The target is a putative NrdI-like protein from the Terrabacteria group. The site in question combines helical surface with neighbouring loops, and the binder is an antibody Fv.

Target sequence: MVRIVYATRSGNGEKIVKSLNWTDDSLKITDGTERVEGDYVIFTYSTGKGAVPKPVRTFLEANPGVKAVVGSGSLENHAETFSFAADKISEAYHVPVLAKVNGSGTAEDIKQIREALSNY

Starting design: VH: QVQLVQSGAEVKKPGASVKVSCKASGYTFRLAETHWVRQAPGQGLEWMGYIFPLFGIIKYNEKFKGKATMTSDTSASTAYMELSSLRSDDTAVYYCARVEILGTYAMDYWGQGTTVTVSS VL: DIVMTQSPSTLSASVGDRVTITCKASQSIDEFLAWYQQKPGKAPKLLISDADTLESGVPSRFSGSGSGTEFTLTISSLQPDDFATYFCQQYDSLPDTFGQGTKLEIK

This is the structural model for those sequences.
């Protein structure tokens, strides 16, 4: 199974990974100095104006195996910049966005992500 | 070399309009935000808004809605800002600045500034 | 809008001095703060992003610290080239806002 590397501010990324039954094949990043070997899918939130969080930027620079991205965000609080970090990573690293999830996501979101991850 | 070159100084009468250009080189224009910042004589810096061609986004500081219109020409790597219905308190230096797609949201390169003087 | 308050407004110092400029946000901006240097007639120059990350080509005597609502810019040993006006800027929430500036003058 492909590794999920995730960053989370409010615990939503962790909830998504748990809902996917991917906890044993995941790595939580905190400051971005973590290292992984091989391919991974990155799960990220967005900050402020839709920026890629500093831990995520740091991790991506040091760990070349990213294959796809999942974005999370808050439509209630940040509708205009919802999950822009995922789009920025996708463009910069030439990888697909598998999903953009509000909060911890719906059952349909989880189904969509699980189906997409099966291709890796 | 990253460079932003702005159009030359303008002297205008009240009620006129002016269009300031900002030509980018040394980077992929559509993959960066171009921000506009003004500085009235002897005053501090005031953020006006930004344009981000990749996502088709234009955001204005509410203070400048209806005064400023930001556009871009991606094929010419050029951002524009038009100021309408000029008044004497629009007299300022107007700067364009870059925000990189995976950088921090700080403005890392600035144009040289365009002085707009509005006087009767 | 998030109000950014710098102190002091003017600072007189001598070459070799250690100087500290502070910036306070009216609400938490996490680490999303930049410091700029501006000399008369010139565009601002980015020194520090994300509160503490030194921009490439900026001398190591410059450092930044802080998070949340209080931030500092420190110049460890002031050089003649450092006499300028310094601005902080938050980019956590739209609209972006700047502090009013700190003019660093030679004593």
């Amino acid at each position: 199974m492909v590794r999920i590397v995730y960053a989370t501010r409010s615990g939503n990324g962790e909830k998504i990974v748990k809902s996917l039954n991917w906890t044993d094949d995941s790595l939580k990043i905190t400051d971005g100095t973590e290292r992984v070997e091989g391919d991974y899918v990155i799960f990220t939130y967005s900050t402020g104006k839709g920026a890629v969080p500093k831990p995520v930027r740091t991790f991506l620079e040091a760990n070349p195996g990213v294959k796809a991205v999942v974005g999370s965000g808050s439509l209630e609080n940040h509708a205009e910049t919802f999950s822009f970090a995922a789009d920025k990573i996708s463009e910069a690293y030439h990888v697909p966005v598998l999903a953009k999830v509000n909060g911890s996501g719906t059952a349909e979101d989880i189904k969509q992500i699980r189906e997409a991850l099966s291709n890796y | 070399q990253v460079q932003l070159v702005q159009s030359g100084a303008e002297v205008k009468k009240p009620g006129a309009s002016v269009k300031v250009s900002c030509k980018a080189s040394g980077y992929t224009f559509r993959l960066a935000e171009t921000h506009w910042v003004r500085q009235a004589p002897g005053q501090g810096l005031e953020w006006m808004g930004y344009i981000f061609p990749l996502f088709g986004i234009i955001k204005y500081n509410e203070k400048f809605k209806g005064k400023a219109t930001m556009t871009s020409d991606t094929s010419a790597s050029t951002a524009y800002m038009e100021l309408s219905s000029l008044r004497s308190d629009d007299t300022a230096v107007y700067y364009c600045a870059r925000v990189e797609i995976l950088g921090t949201y700080a403005m890392d390169y600035w144009g040289q500034g365009t002085t707009v003087t509005v006087s009767s | 809008d998030i109000v950014m308050t710098q102190s002091p407004s003017t600072l007189s110092a001598s070459v070799g001095d250690r100087v500290t400029i502070t910036c306070k946000a009216s609400q938490s901006i996490d680490e999303f703060l930049a410091w700029y240097q501006q000399k008369p007639g010139k565009a601002p120059k980015l020194l520090i992003s994300d509160a503490d990350t030194l921009e490439s080509g900026v001398p190591s005597r410059f450092s930044g610290s802080g998070s949340g609502t209080e931030f500092t810019l420190t110049i460890s040993s002031l050089q003649p080239d450092d006499f300028a006006t310094y601005f902080c800027q938050q980019y956590d929430s739209l609209p972006d806002t700047f502090g009013q500036g700190t003019k660093l003058e030679i004593k």

The target's helices contribute Lys54, Arg57 and a stretch from Phe84 to Tyr93 that mixes hydrophobic and charged side chains. Its loops add Arg9, Thr47, Gly48, Lys49, Ala51, Val52 and Glu80. Binder residues carry the prefix H: or L: for the heavy or light chain, while target residues have none. Numbering is sequential along each chain and follows no antibody scheme.

In the starting design, the heavy chain covers much of the helical stretch, and the light chain sets aspartates against Arg9, Lys49, Lys54 and Arg57. Each trial modifies the best design so far, called the parent. All structures here are predicted, and every outcome comes from comparing modelled interfaces, with nothing measured.

Trial 1. Relative to the parent, H:L54V with L:F32H greatly strengthens the predicted association with the target. The shorter H:Val54 still rests against Glu91, and its neighbour H:Phe55 now reaches that residue too. L:His32 lies against Thr47 as the phenylalanine did. Valine may give H:Phe55 room to settle, and a polar ring may suit a threonine-bearing loop, but the two effects cannot be separated. Both substitutions are carried forward.

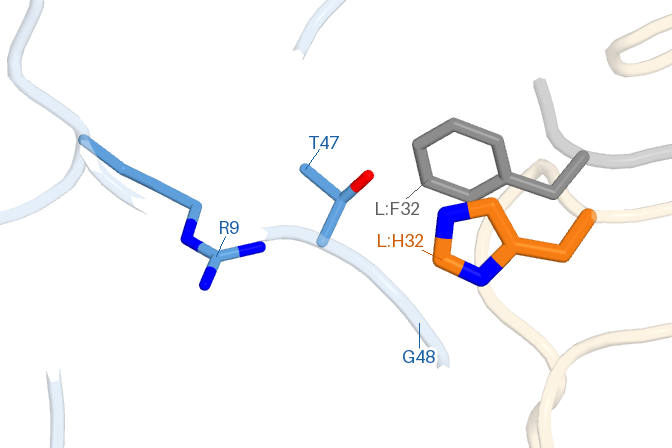
L:F32H beside target Arg9, Thr47 and Gly48, with the old side chain gray, the new one orange and target residues blue. Dashes in these pictures mark polar contacts in a single prediction; the text follows the consensus of the predictions, so the two can differ.

Trial 2. Should the binder carry H:G103S and L:D96N, its affinity is expected to fall. H:Ser103, like the glycine, only grazes Ala51 and Arg57. L:Asp96 forms a salt bridge with Lys49, whereas L:Asn96 hardly meets it. Asparagine keeps aspartate's shape without its charge, so the lost ion pair is the likelier cause. The parent stays.

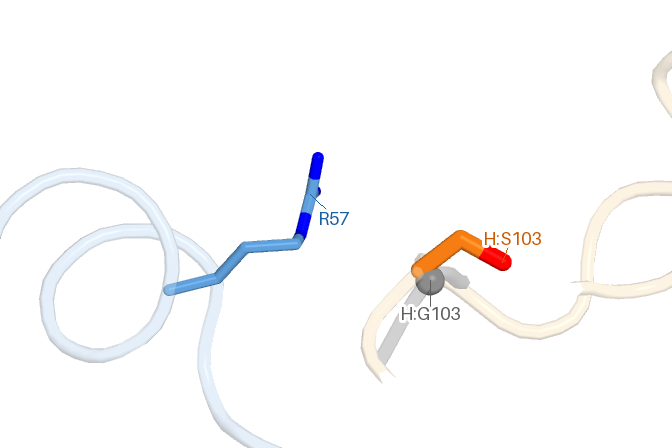
H:G103S near target Arg57.

Trial 3. The predicted consequence of H:I101Y with L:L94Y is weakened binding. H:Tyr101 keeps the isoleucine's contact with Lys88 and also reaches Ala92, hydrogen bonding to its backbone. L:Tyr94 takes over the leucine's contact with Lys49, and the H:Gly103 backbone gains a hydrogen bond to Arg57. However, H:Leu102 loses Ile89 and Tyr93, and H:Tyr105 loses its hydrogen bond to the Lys49 backbone. The added bulk may shift CDR-H3 out of a good hydrophobic fit. Neither substitution is kept.

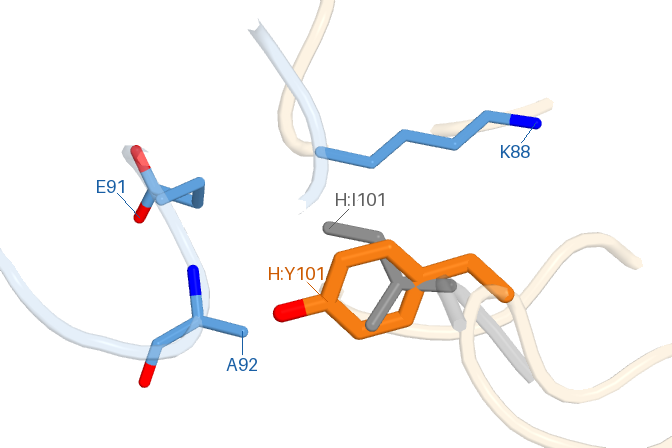
H:I101Y with target Lys88, Glu91 and Ala92.

Trial 4. Judged against the parent, H:V54I with H:F55R confers much diminished binding in the model. H:Ile54 touches Glu91 just as valine does. The H:Phe55 ring spans Phe84, Asp87, Lys88 and Glu91, and arginine trades that coverage for a salt bridge to Asp87 and a hydrogen bond to Ser90. H:Leu102 also loses Lys88 and Ile89. New polar contacts, including a salt bridge from H:Glu33 to Lys88, apparently cannot repay the lost packing. The parent is retained.

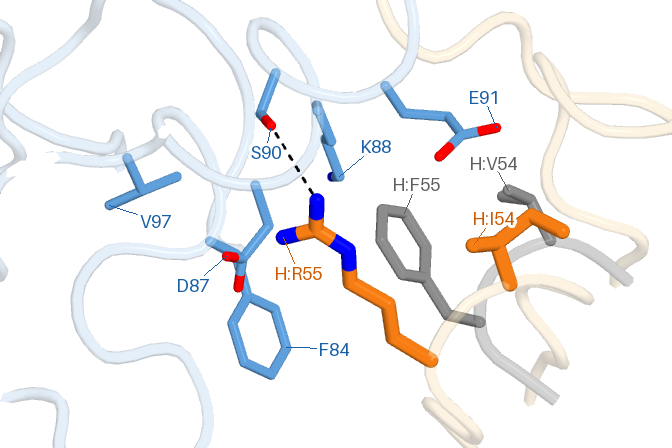
H:F55R and H:V54I with target Phe84, Asp87, Lys88, Ser90 and Glu91.

Trial 5. Computed affinity following H:T104S turns out higher. Threonine and serine both merely brush Arg57, and the only other change is that H:Tyr105 loses its hydrogen bond to the Lys49 backbone. The gain belongs to the removal of a methyl group, although the contacts do not explain it. H:Ser104 joins the parent.

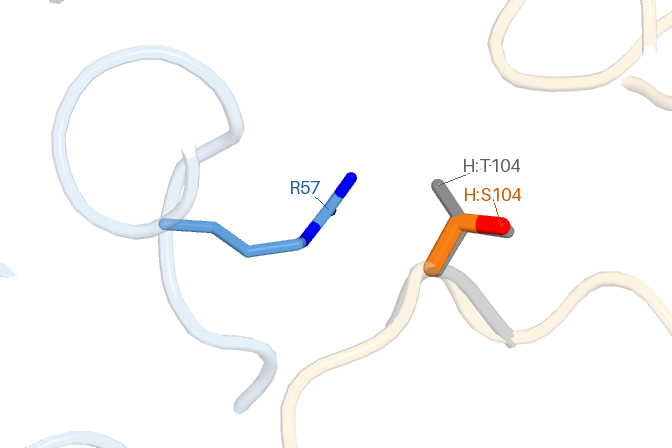
H:T104S near target Arg57.

Trial 6. Should H:F55L and L:D96T be made, recognition of the target is predicted to deteriorate sharply. Of the phenylalanine's partners, H:Leu55 retains only Asp87. L:Thr96 gives up the Lys49 salt bridge and finds no lasting replacement. Among other rearrangements, H:Phe52 moves from Phe84 to Lys88, and the H:Leu102 backbone loses a hydrogen bond to Arg57. Disturbing two separate parts of the interface may account for the size of the drop. Both substitutions are discarded.

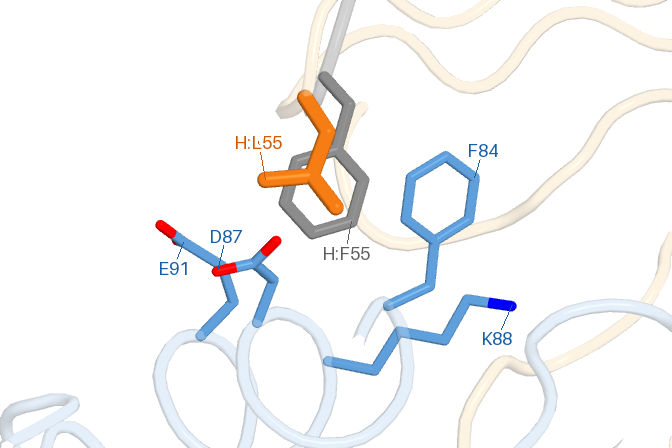
H:F55L with target Phe84, Asp87, Lys88 and Glu91.

Trial 7. Relative to the parent, H:K59H with H:G103F weakens the modelled association. H:Lys59 forms a salt bridge with Glu80, but histidine, shorter and mostly uncharged, makes no consistent contact. H:Phe103 engages more than the glycine does, lying against Glu61 and hydrogen bonding to Arg57 through its backbone. Meanwhile H:Tyr105 leaves Lys49 and bonds to the Val52 backbone. Either the lost charge or the cost of replacing a flexible glycine could outweigh these gains. The parent stands.

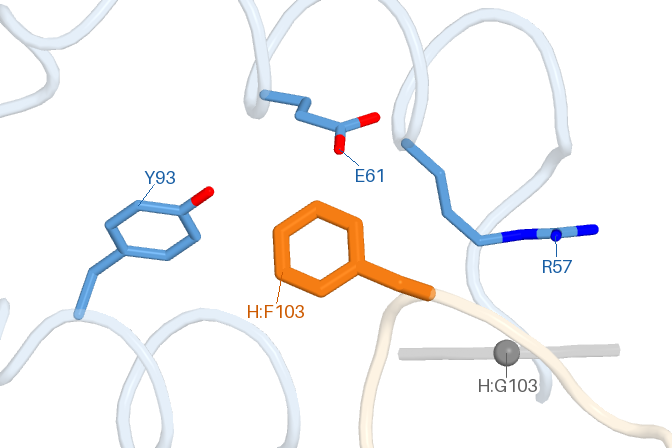
H:G103F with target Arg57, Glu61 and Tyr93.

Trial 8. Should the binder carry H:S104W and L:E31Y, its predicted affinity falls. The parent's residues only skim the target, H:Ser104 at Arg57 and L:Glu31 at Arg9. H:Trp104 lies against Lys54 and Arg57, while L:Tyr31 meets Lys54 and hydrogen bonds to its backbone. The added contacts do not explain the decline. Crowding around Lys54, or removing a negative charge near a basic surface, may contribute. Neither substitution goes forward.

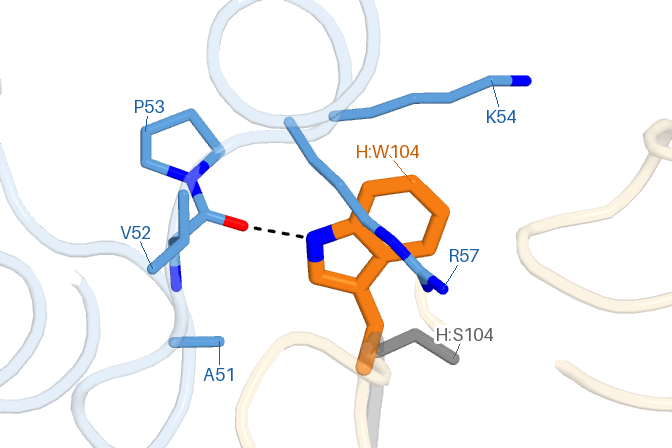
H:S104W with target Ala51, Val52, Pro53, Lys54 and Arg57.

Trial 9. The computed consequence of H:F55L with H:I57F is greatly weakened binding. H:Leu55 holds Asp87 and Glu91 but lets go of Phe84 and Lys88. H:Phe57 touches Phe84, as the isoleucine already does, while H:Phe52 loses it. An aromatic ring placed two positions along seems unable to stand in for H:Phe55. The parent is unchanged.

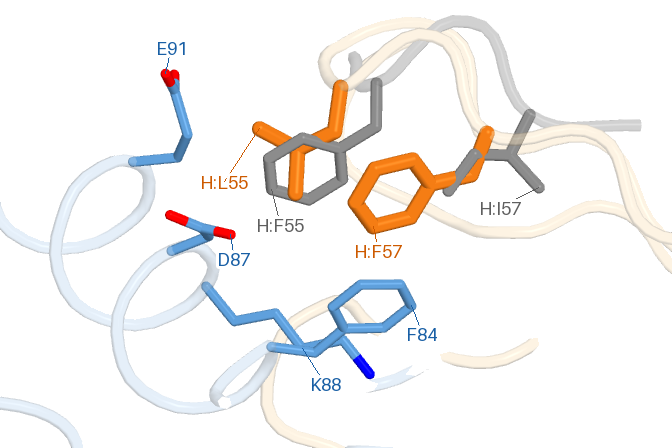
H:F55L and H:I57F with target Phe84, Asp87, Lys88 and Glu91.

Trial 10. Judged against the parent, H:I101L with H:Y105G confers improved predicted binding. Where H:Ile101 touches only Lys88, leucine extends to Glu91 and Ala92 as well. H:Gly105 abandons the tyrosine's contacts with Lys49 and Ala51 and its hydrogen bond to Lys88, and H:Phe52 now meets Lys88. Leucine branches farther from the backbone than isoleucine and may fit the helix better, or removing the tyrosine may let the loops settle. Either way, a side chain that looks well engaged is dispensable in this combination. Both substitutions enter the parent.

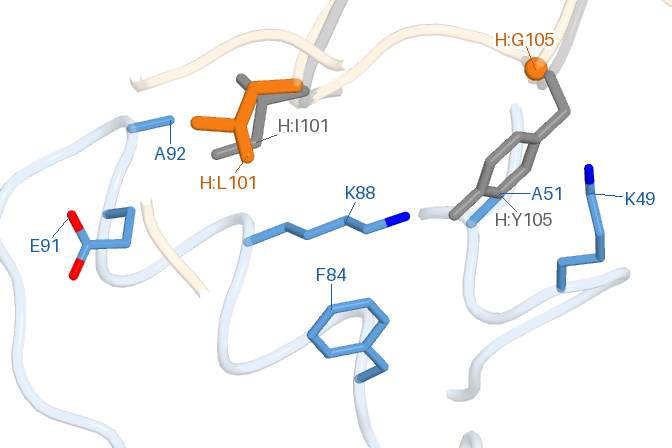
H:I101L and H:Y105G with target Lys49, Ala51, Lys88, Glu91 and Ala92.

Trial 11. Modelled affinity following H:L101K turns out lower. Lysine keeps Ala92 but loses the leucine's contacts with Lys88 and Glu91, and H:Phe52 slips off Phe84. H:Leu31 picks up Glu91, but the new lysine forms no salt bridge with it. The position probably prefers a nonpolar side chain to a positive charge close to Lys88. The parent keeps its leucine.

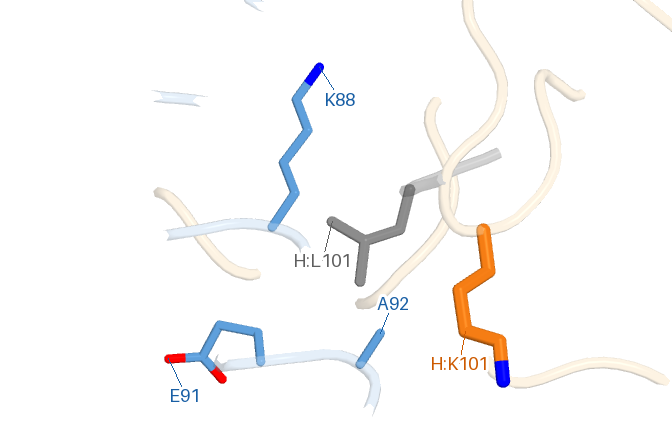
H:L101K with target Lys88, Glu91 and Ala92.

Trial 12. Should H:L102F and L:T53Q be made, recognition is expected to deteriorate markedly. H:Leu102 nestles among Lys88, Ile89, Ala92 and Tyr93, with a backbone hydrogen bond to Arg57. Phenylalanine spreads onto Val52, Arg57 and Leu60 but forfeits that bond and the Lys88 contact, and H:Phe55 loses Glu91. L:Gln53 preserves the threonine's hydrogen bond and packing with Lys54. Suspicion therefore falls on the larger ring, which may not seat as well as leucine, though it is not tested alone. The parent stays.

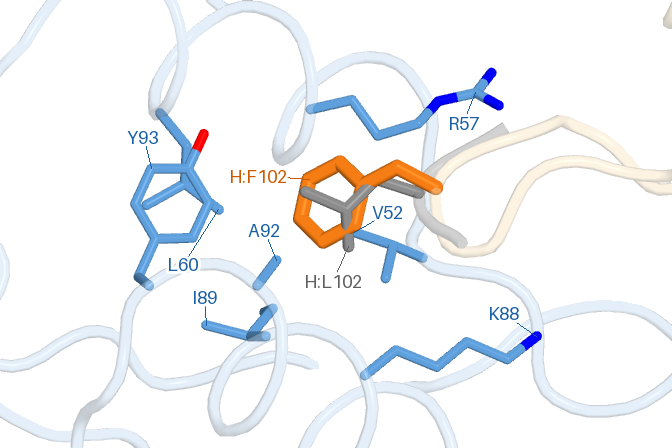
H:L102F among target Val52, Arg57, Leu60, Lys88, Ile89, Ala92 and Tyr93.

Trial 13. Relative to the parent, H:F52N with H:L102K weakens the predicted association. H:Phe52 rests against Phe84 and Lys88, and asparagine holds neither. H:Lys102 keeps Ala92 and Tyr93 but loses Lys88, Ile89 and the hydrogen bond to Arg57. H:Leu101 also cedes Glu91 and Ala92 to H:Leu31. Both substitutions put polar groups where nonpolar ones were packed, so each may share in the loss. Neither is kept.

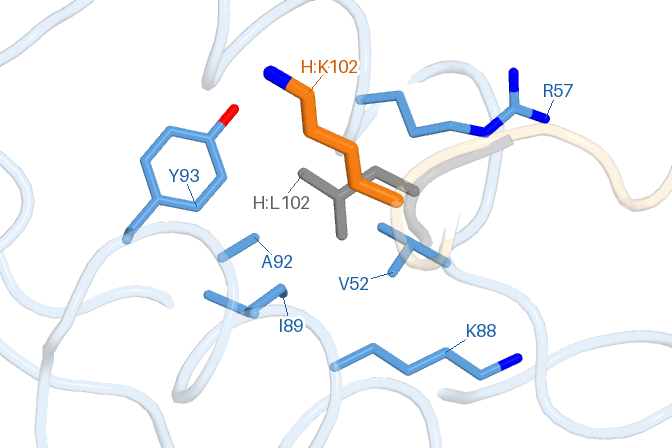
H:L102K among target Val52, Arg57, Lys88, Ile89, Ala92 and Tyr93.

Trial 14. Should the binder carry H:F55R and L:D30E, its computed affinity falls. H:Arg55 stays against Phe84 and forms a salt bridge with Asp87, but loses Lys88 and Glu91, while H:Phe52 comes away from Phe84. The longer L:Glu30 makes a salt bridge with Arg9, which the parent's aspartate scarcely reaches. Once again, added ion pairs appear not to make up for the ring's packing. The parent is retained.

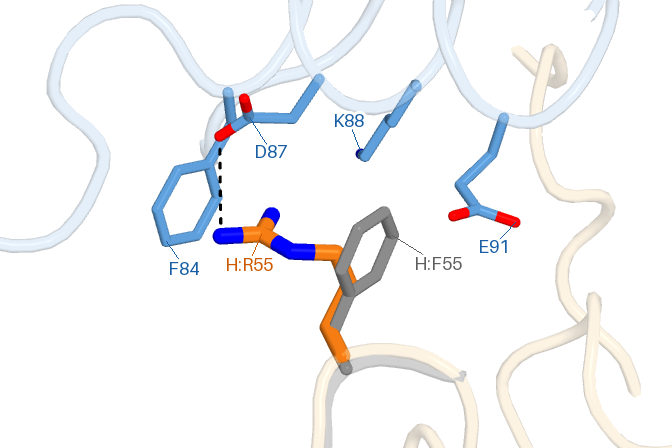
H:F55R with target Phe84, Asp87, Lys88 and Glu91.

The best design of the series is the one from trial 10, carrying H:L54V, H:I101L, H:T104S, H:Y105G and L:F32H. It is predicted to bind far better than the start, and its interface is modelled with confidence.

Final design: VH: QVQLVQSGAEVKKPGASVKVSCKASGYTFRLAETHWVRQAPGQGLEWMGYIFPVFGIIKYNEKFKGKATMTSDTSASTAYMELSSLRSDDTAVYYCARVELLGSGAMDYWGQGTTVTVSS VL: DIVMTQSPSTLSASVGDRVTITCKASQSIDEHLAWYQQKPGKAPKLLISDADTLESGVPSRFSGSGSGTEFTLTISSLQPDDFATYFCQQYDSLPDTFGQGTKLEIK

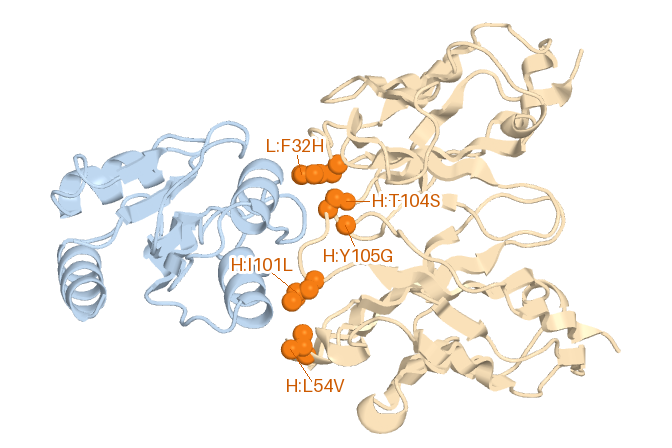
The final complex, with the target pale blue, the binder pale orange and side chains that differ from the start as orange spheres.

Against this target, the predictions favor well-fitted hydrophobic side chains over the helix from Phe84 to Tyr93. CDR-H2 supplies the aromatic H:Phe52 and H:Phe55, supported by H:Val54 and H:Ile57. Every trial that replaces H:Phe55 fares worse, although each includes a second substitution. In CDR-H3, H:Leu101 and H:Leu102 cover the surface around Lys88 and Ala92, followed by the small H:Gly103, H:Ser104 and H:Gly105.

Around this core, the favored design offers complementary polar groups. H:Arg30 pairs with Glu91, L:Asp50 with Arg57, and L:Asp96 with Lys49, which L:Leu94 also touches. L:His32 hydrogen bonds to Thr47, and L:Thr53 to Lys54. The predictions argue against removing the charge of L:Asp96, putting lysine in place of either CDR-H3 leucine, or introducing bulky aromatics at heavy-chain positions 101 to 104. They also argue against gaining a salt bridge or hydrogen bond at the expense of packing on the helix.